Q: The target is the C2 Aida-type domain-containing protein from Trichoplax: MDNGTKLHLSSSSGHHLYVCILKIQVKNATQIVDPYITVSLKDRQGMDLCDIQNTPIATIKEGNEIYFNNNIAIPIPLTKVPKDAAIFFELKHFKVKKKSTSIKCFAFLEENQMKEGHVCTELYKKPVDYKRRKLSLLTSQPVFLHLDLAIV

The starting minibinder is: QDEYEARRIEERFERFFKNMKKQFKRLKKSGDAEVDFAKLLRFALRQLERFVKRLPKSQRKLMKSILEKLKEKIR

A model of the two together, with the target as the first chain:
């Protein structure tokens, strides 16, 4: 019997999600100071499954869009990601008046959405809800976080 | 003016490359021998090409040259 079938199924075609954060659509993007995105993989209880990552501060802001073009590798294989897990994307910025970093909005990508391709995720008002029970859309307008996904 | 724009673009390009190297290292540290680094490299280069397309027309030729040099450093 062919015992090599397992090795073929576990080929080097990919086990990890690799995310390119393309852009985020937010009103008055040019007025947002030092924007960056915190990326975390959370289980259903809101606990981190791996170390969080931060993008660099984005420098391309045009009208109502912030361009990141920043890559994030998820260091846990997809087979080890719990079914109810989600990747959270928290847009943060500097409030000059208060001299502190604040969350502007957030988005998430649930485990069942972790597939190759271009994905647009909705934006929600703070505070961040890692359990995804009480979500309020940031705006009635169709604004999104734009992602490009690969499984490597 | 053009020198200023070129320096800003070069800084963004360097940050993208630095970030890409960081992510490759993170996956290598995971110890997963099944990671498809060739596919990862192709995906990352497509994203970098998307970045280059947003550059002013006058800067694209220079950045394509830099991109080829970066491809050699990754390999």
């Amino acid at each position: 019997m062919d015992n090599g079938t397992k090795l073929h199924l576990s080929s080097s075609s990919g086990h990890h999600l690799y995310v390119c954060i393309l852009k985020i659509q937010v009103k008055n993007a040019t007025q947002i100071v030092d924007p960056y995105i915190t990326v975390s993989l959370k289980d259903r209880q809101g606990m981190d499954l791996c170390d969080i990552q931060n993008t660099p501060i984005a420098t391309i802001k045009e009208g109502n869009e912030i361009y990141f073009n920043n890559n994030i590798a998820i260091p846990i294989p997809l087979t080890k990601v719990p079914k109810d897990a989600a990747i959270f994307f928290e847009l943060k910025h500097f409030k000059v008046k208060k001299k502190s970093t604040s969350i502007k909005c957030f988005a998430f990508l649930e485990e069942n959405q972790m597939k190759e391709g271009h994905v647009c995720t909705e934006l929600y008002k703070k505070p961040v809800d890692y359990k995804r029970r009480k979500l309020s859309l940031l705006t009635s307008q169709p604004v999104f976080l734009h992602l490009d996904l690969a499984i490597v | 003016q053009d020198e200023y724009e070129a320096r800003r673009i070069e800084e963004r390009f360097e940050r993208f490359f630095k970030n890409m190297k960081k992510q490759f290292k993170r996956l290598k540290k995971s110890g997963d021998a099944e990671v498809d680094f060739a596919k990862l490299l192709r995906f990352a280069l497509r994203q970098l090409e998307r970045f280059v397309k947003r550059l002013p027309k006058s800067q694209r030729k220079l950045m394509k040259s830099i991109l080829e040099k970066l491809k050699e450093k990754i390999r």

A: Every structure and outcome here is a computed prediction, not a laboratory measurement.

Q: What does Arg15Glu + Phe16Asn + Gln23Trp do to the binder?

A: The model finds this mutant far less likely to bind and cannot place it reliably. All three sites are in helix 1. Arg15 and Phe16 only graze the target, whereas Gln23 hydrogen-bonds to the target's Gln53 and the backbone of Asn71 and Ala73. Bulky tryptophan probably cannot reproduce that network, though the changes are not tested separately.

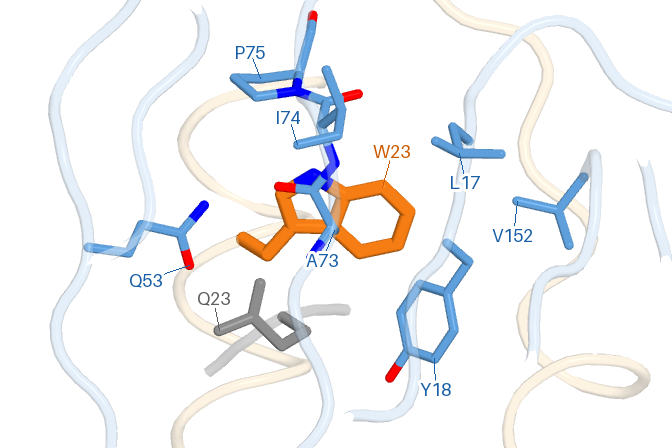
Gln23Trp, overlaid on the earlier pose near target Tyr18, Gln53 and Ala73, with the old side chain gray, the new one orange and target residues blue. These views use one predicted model apiece and draw its polar contacts as dashes; only those that persist from model to model count as bonds in the text.

Q: What about Leu27Lys?

A: It is predicted to be very harmful. Leu27, in helix 1, rests against the target's His16 and Ala73, and with lysine no dependable complex emerges. A charge is probably poorly accommodated where leucine fits snugly.

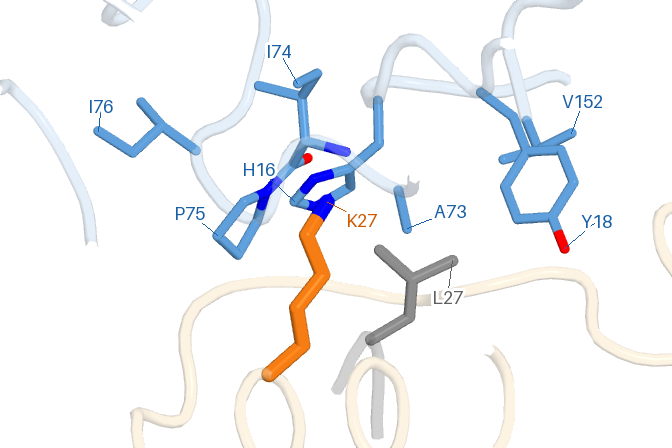
Leu27Lys, overlaid on the earlier pose near target His16, Tyr18 and Ala73.

Q: How does Arg26Ile fare?

A: It is a predicted gain and becomes the current lead. In helix 1, Arg26 hydrogen-bonds to the target's Gln53 and touches Pro75. Isoleucine keeps only the proline contact, and the binder's Gln23 loses its bond to the target's Asn71 backbone. A compact hydrocarbon may suit the proline ring well enough to outweigh those losses.

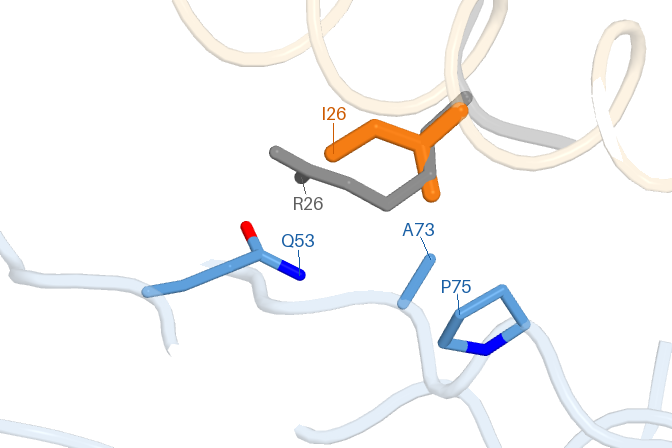
Arg26Ile beside target Gln53, Ala73 and Pro75.

Q: With Ile26 in place, what does Phe16Tyr + Asp36Gln + Lys39Asn do?

A: The predicted loss is large. Tyr16 gains a hydrogen bond to the target's Asn69 backbone. But the loop between the helices gives up Asp36's backbone bond with target Val152, as Gln36 turns to target His16. In helix 2, Asn39 lacks lysine's salt bridge to target Glu116 and its bond to the Ile151 backbone. The binder settles differently, perhaps because those anchors are gone.

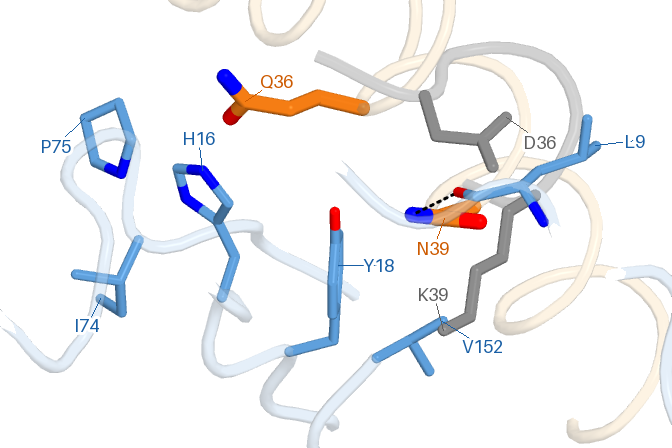
Lys39Asn + Asp36Gln near target His16, Tyr18 and Val152, with the old binder overlaid on the new pose.

Q: And Leu27His + Gln47Ile + Arg54Ala?

A: Binding becomes much less likely, by the model, with no trustworthy arrangement. The changes replace Leu27 and, in helix 2, both Gln47, which touches target Cys20, and Arg54, which pairs with target Glu62. The earlier lysine result makes position 27 a suspect.

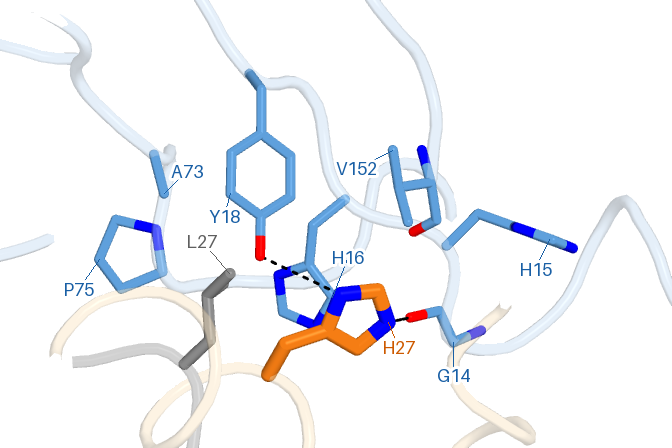
Leu27His near target His16, Tyr18 and Ala73.

Q: What comes of Ile26Leu + Leu27Ile + Leu40Phe?

A: This is predicted to do severe harm, and the binder's position becomes uncertain. In the current lead, Ile26 meets target Pro75, Leu27 meets His16 and Ala73, and Leu40 in helix 2 meets Tyr18 and Val152. All the replacements are hydrophobic too, so branching or size probably matters somewhere among these sites.

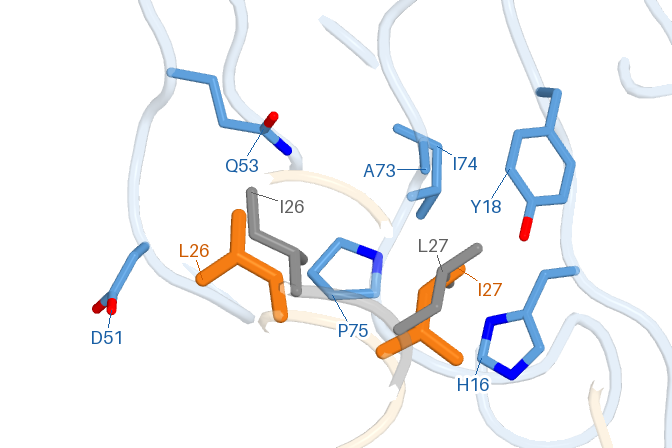
Leu27Ile + Ile26Leu near target His16, Ala73 and Pro75.

Q: How about Leu27Glu + Phe43Tyr + Ala44Met?

A: The model sees a steep loss and no convincing complex. In helix 2, Phe43 covers a strand surface including target Tyr18, Cys20 and Ala150, while Ala44 just brushes target Asn71. Both grow larger, which could crowd the interface, but another charge at position 27 might be enough by itself.

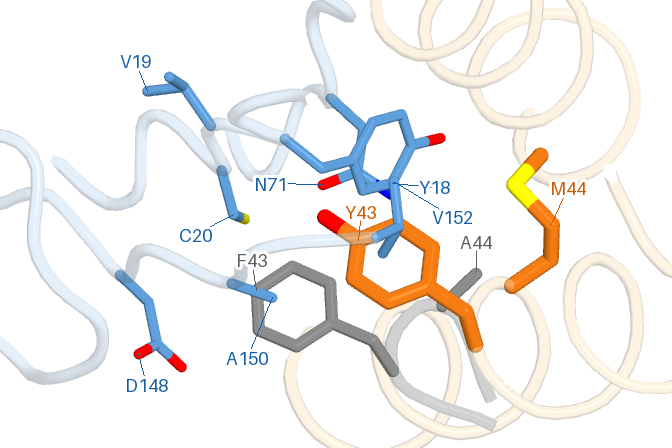
Phe43Tyr + Ala44Met, overlaid on the earlier pose near target Tyr18, Cys20, Asn71 and Asp148.

Q: What does Asp36Leu do?

A: It makes binding far less likely in the prediction, leaving no reliable placement. Asp36 touches the target's Val152 and bonds with it backbone to backbone. Leucine has the same backbone atoms, so the aspartate side chain may be holding the binder's loop in shape.

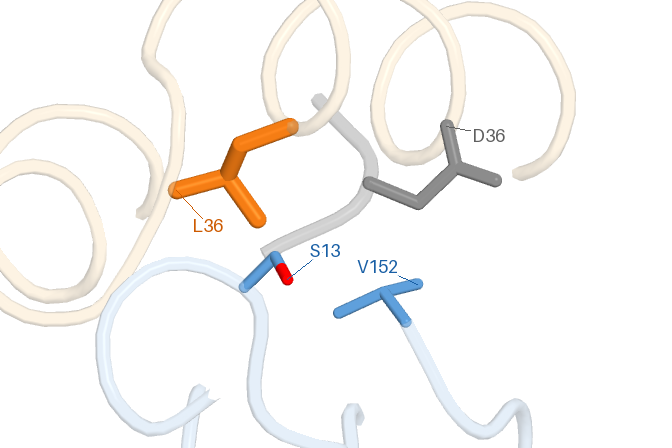
Asp36Leu near target Ser13 and Val152.

Q: What happens with Phe16Tyr + Asn19Phe + Phe51His?

A: This mutant is more likely to bind, by the model, and takes over as the current lead. Tyr16's hydroxyl can reach the target's Asn69 backbone. Also in helix 1, Phe19 trades asparagine's bond to the target's Asn71 backbone for broad contact with Asn54, Thr55, Pro56, Asn70 and Ile72. In helix 2, Phe51 has no lasting partner, but His51 touches target Ile60 and hydrogen-bonds to Asn69. Any of these could contribute.

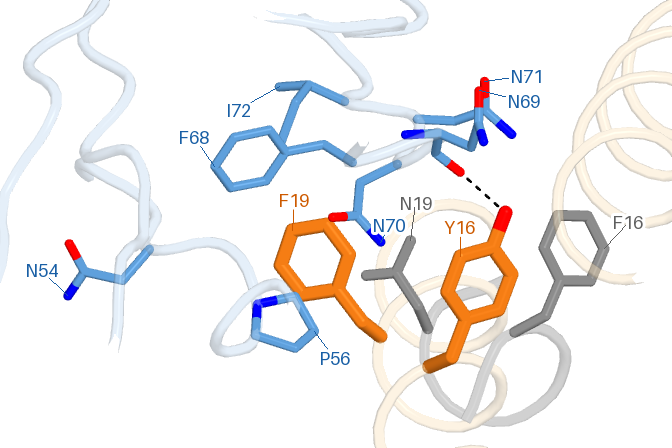
Asn19Phe + Phe16Tyr beside target Asn54, Pro56, Asn69 and Ile72.

Q: On that design, what is the effect of Asp36Gly?

A: A heavy loss is predicted. The current lead has the backbone bond from Asp36 to target Val152, while the mutant cannot be docked with confidence. That both glycine and leucine fare badly supports the idea that aspartate itself organizes the loop.

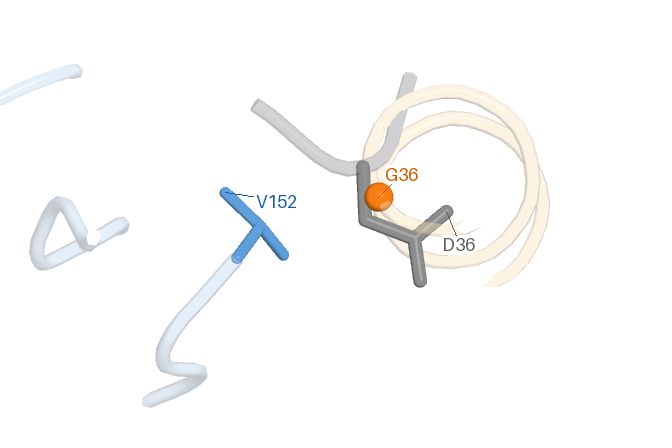
Asp36Gly beside target Val152.

Q: And Arg15Tyr + Tyr16Leu + Phe19Met?

A: Together they are predicted to be highly harmful, and no clear binding arrangement remains. Arg15 only skims target Pro56. Leucine, however, cannot make Tyr16's hydrogen bond to target Asn69, and methionine lacks the flat ring that Phe19 lays across Thr55, Pro56 and Ile72. Losing these aromatics is the likelier cause.

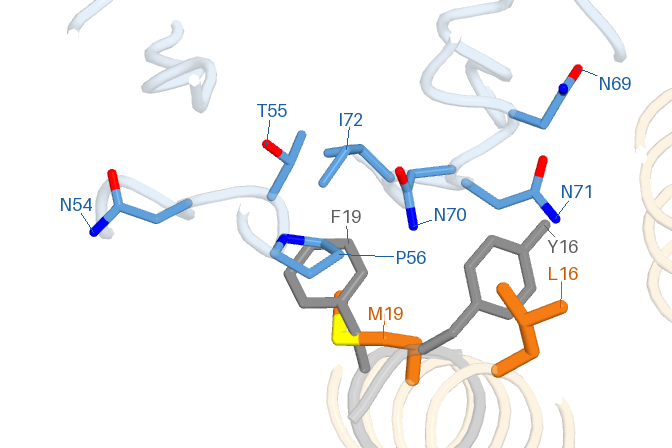
Phe19Met + Tyr16Leu near target Pro56, Asn69 and Ile72.

Q: What about Gln23Leu?

A: The model rates it much less likely to bind and finds no firm position for it. Gln23 lies against target Tyr18, Asn71 and Ile72 while hydrogen-bonding to Gln53 and the Ala73 backbone. Leucine is similar in size but has no amide, which suggests that those polar bonds matter.

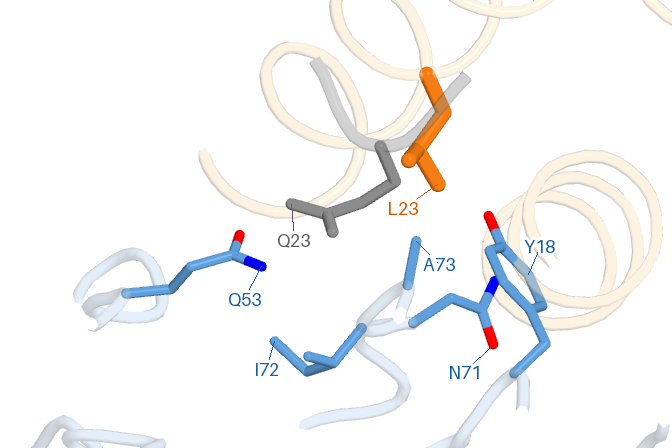
Gln23Leu, overlaid on the earlier pose near target Tyr18, Gln53 and Ala73.

Q: How does Tyr16Gln + Leu40Met + Gln47Ile turn out?

A: It is a large predicted loss. Gln16 keeps the bond to the target's Asn69 backbone but not the ring's close contact. Met40 retains target Tyr18 and loses Val152. Ile47 touches target Cys20 and Asp148 but cannot hydrogen-bond to the aspartate as glutamine does. The binder also moves on the target, so several small mismatches may be adding up.

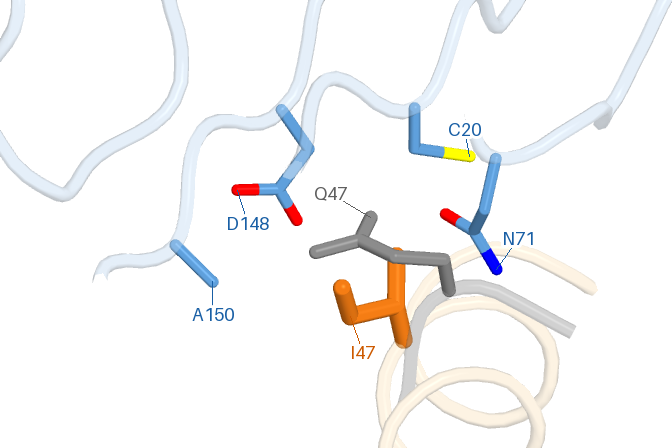
Gln47Ile near target Cys20 and Asp148, with the old binder overlaid on the new pose.

Q: What does Tyr16Phe + Phe43Tyr + Arg54Gln do?

A: It is predicted to be harmful. Without the hydroxyl, Phe16 loses the bond to target Asn69. Tyr43 gains a hydrogen bond to target Asp148 but leaves Cys20 and Leu149. Gln54 still touches target Tyr67, without arginine's hydrogen bond to it or salt bridge to Glu62. A new salt bridge from binder Arg46 to target Asp148 apparently does not compensate.

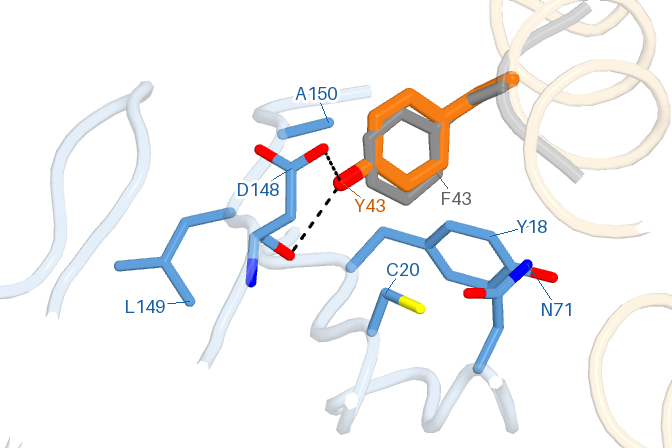
Phe43Tyr among target Tyr18, Cys20, Asp148 and Ala150.

Q: And Met20Glu + Gln47His + Arg54Met?

A: The model calls this helpful, making it the current lead. Met20, in helix 1, hardly reaches target Tyr18, whereas Glu20 hydrogen-bonds to target Asn70 and Asn71, whose amides suit a carboxylate. His47 preserves the Cys20 contact and Asp148 bond on the target while fitting more closely against that aspartate, which binder Arg46 also pairs with. Met54 keeps only target Tyr67, so the Glu62 salt bridge seems dispensable here. No single change can claim the gain.

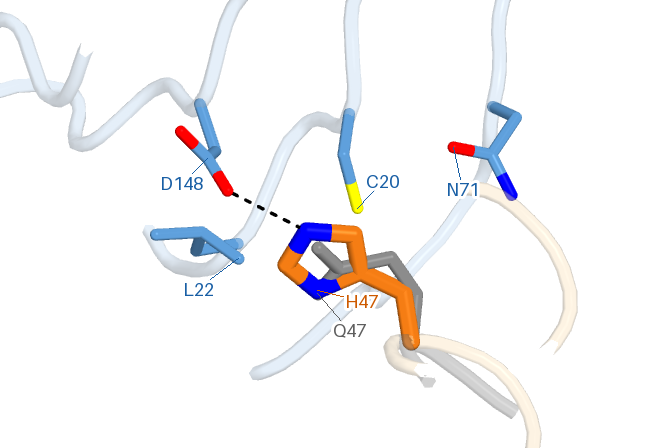
Gln47His beside target Cys20, Leu22 and Asp148.

Q: From there, what about Glu20Thr + Gln23Met + Arg46Ser?

A: Predicted binding falls sharply, and the model cannot settle on a complex. Shorter side chains replace Glu20, which bonds to target Asn70 and Asn71, and Arg46, which pairs with target Asp148. Methionine also removes Gln23's amide, and the leucine result suggests that this could suffice.

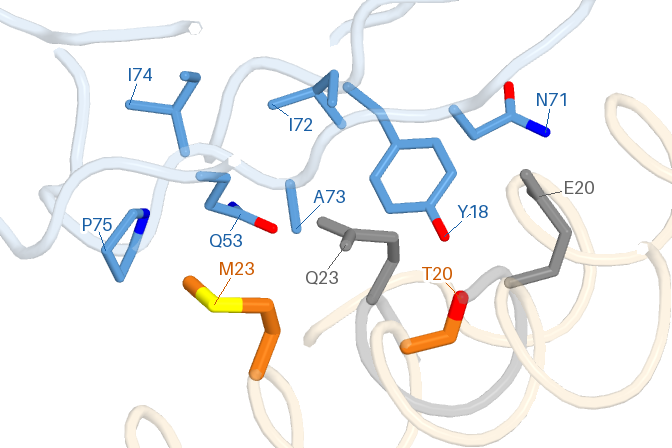
Gln23Met + Glu20Thr, overlaid on the earlier pose near target Gln53, Asn71 and Ala73.

Q: What does Lys39Val do?

A: This mutant is less likely to bind, by the model. Lys39 forms a salt bridge with target Glu116, bonds to the Ile151 backbone and touches Val152. Valine keeps no consistent target contact, so the site appears to need lysine's reach and positive charge.

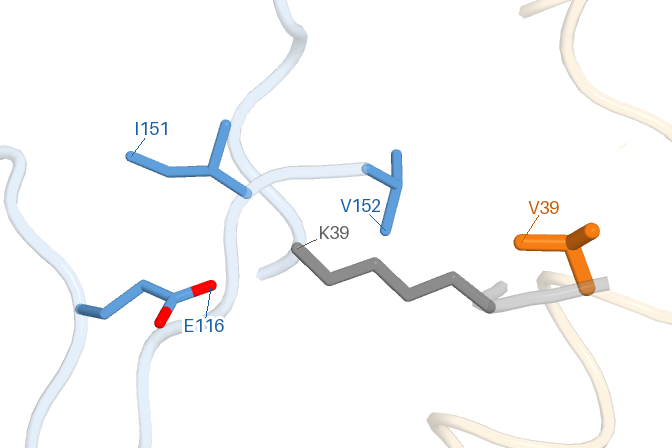
Lys39Val near target Glu116, Ile151 and Val152.

Q: How about Arg50Ala?

A: It is predicted to be harmless, with no real gain, so the current lead stands. Arg50, in helix 2, now only brushes target Leu22 and Asn69, and alanine has no regular partner. There seems to be little to lose here.

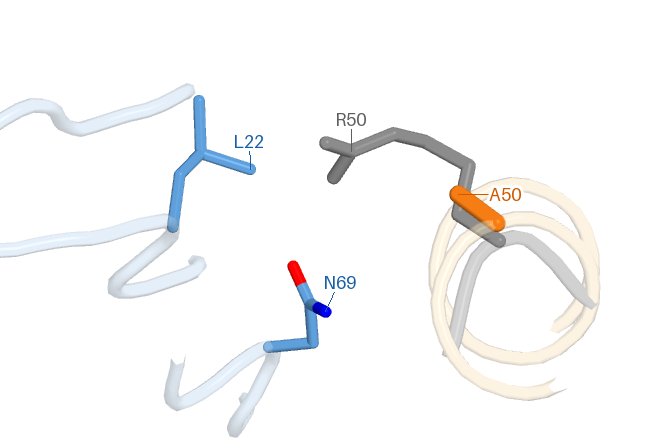
Arg50Ala near target Leu22 and Asn69.

Q: And Arg15Glu + Lys22Arg + Glu34Ala?

A: The prediction is essentially unchanged, and these changes are not kept. Position 15 skims target Pro56 with either charge. Position 22, also in helix 1, moves its faint contact from target Gln53 to Asn54. Position 34 in the loop stays loosely near target Ser13 and His15. All three appear peripheral.

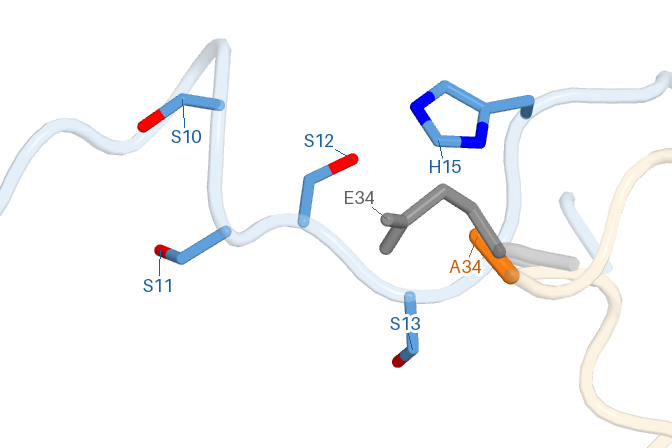
Glu34Ala near target Ser10, Ser13 and His15.

Q: Which design is best overall?

A: The one carrying Phe16Tyr + Asn19Phe + Met20Glu + Arg26Ile + Gln47His + Phe51His + Arg54Met. It has a confidently modelled interface and is predicted to be far more likely to bind than the start.

Its sequence is: QDEYEARRIEERFERYFKFEKKQFKILKKSGDAEVDFAKLLRFALRHLERHVKMLPKSQRKLMKSILEKLKEKIR

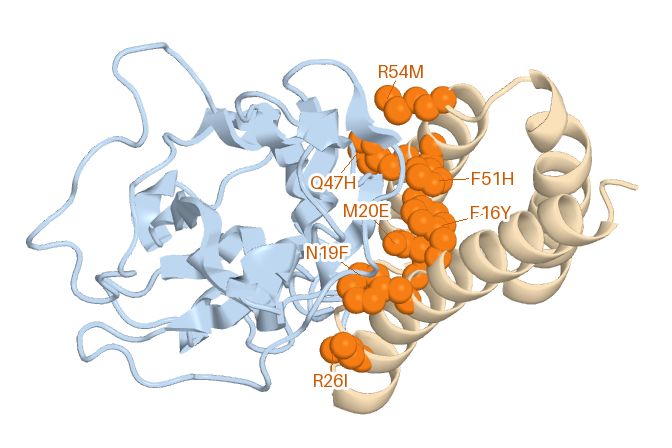
The whole final complex, with the target pale blue, the binder pale orange and side chains that differ from the start as orange spheres.

Q: What does this target want from a binder?

A: In helix 1, the predictions favor an amide at 23 for the target's Gln53 and Ala73 backbone, leucine at 27 against His16, Tyr18 and Ala73, and isoleucine at 26 against Pro75. They favor aspartate at 36 in the loop by target Val152, and a long, positive side chain at 39 for Glu116. Single changes support each of these.

Less direct evidence favors Tyr16 and His51 bonding to target Asn69, an aromatic ring at 19 over Pro56 and Ile72, and Glu20 facing Asn70 and Asn71. In helix 2, it also favors Leu40 and Phe43 against target Tyr18, with Arg46 and His47 engaging Asp148.

The predictions argue against nonpolar replacements at 23, charge at 27, leucine or glycine at 36, and a short, uncharged residue at 39. Binder positions 15, 22, 34 and 50 look more forgiving.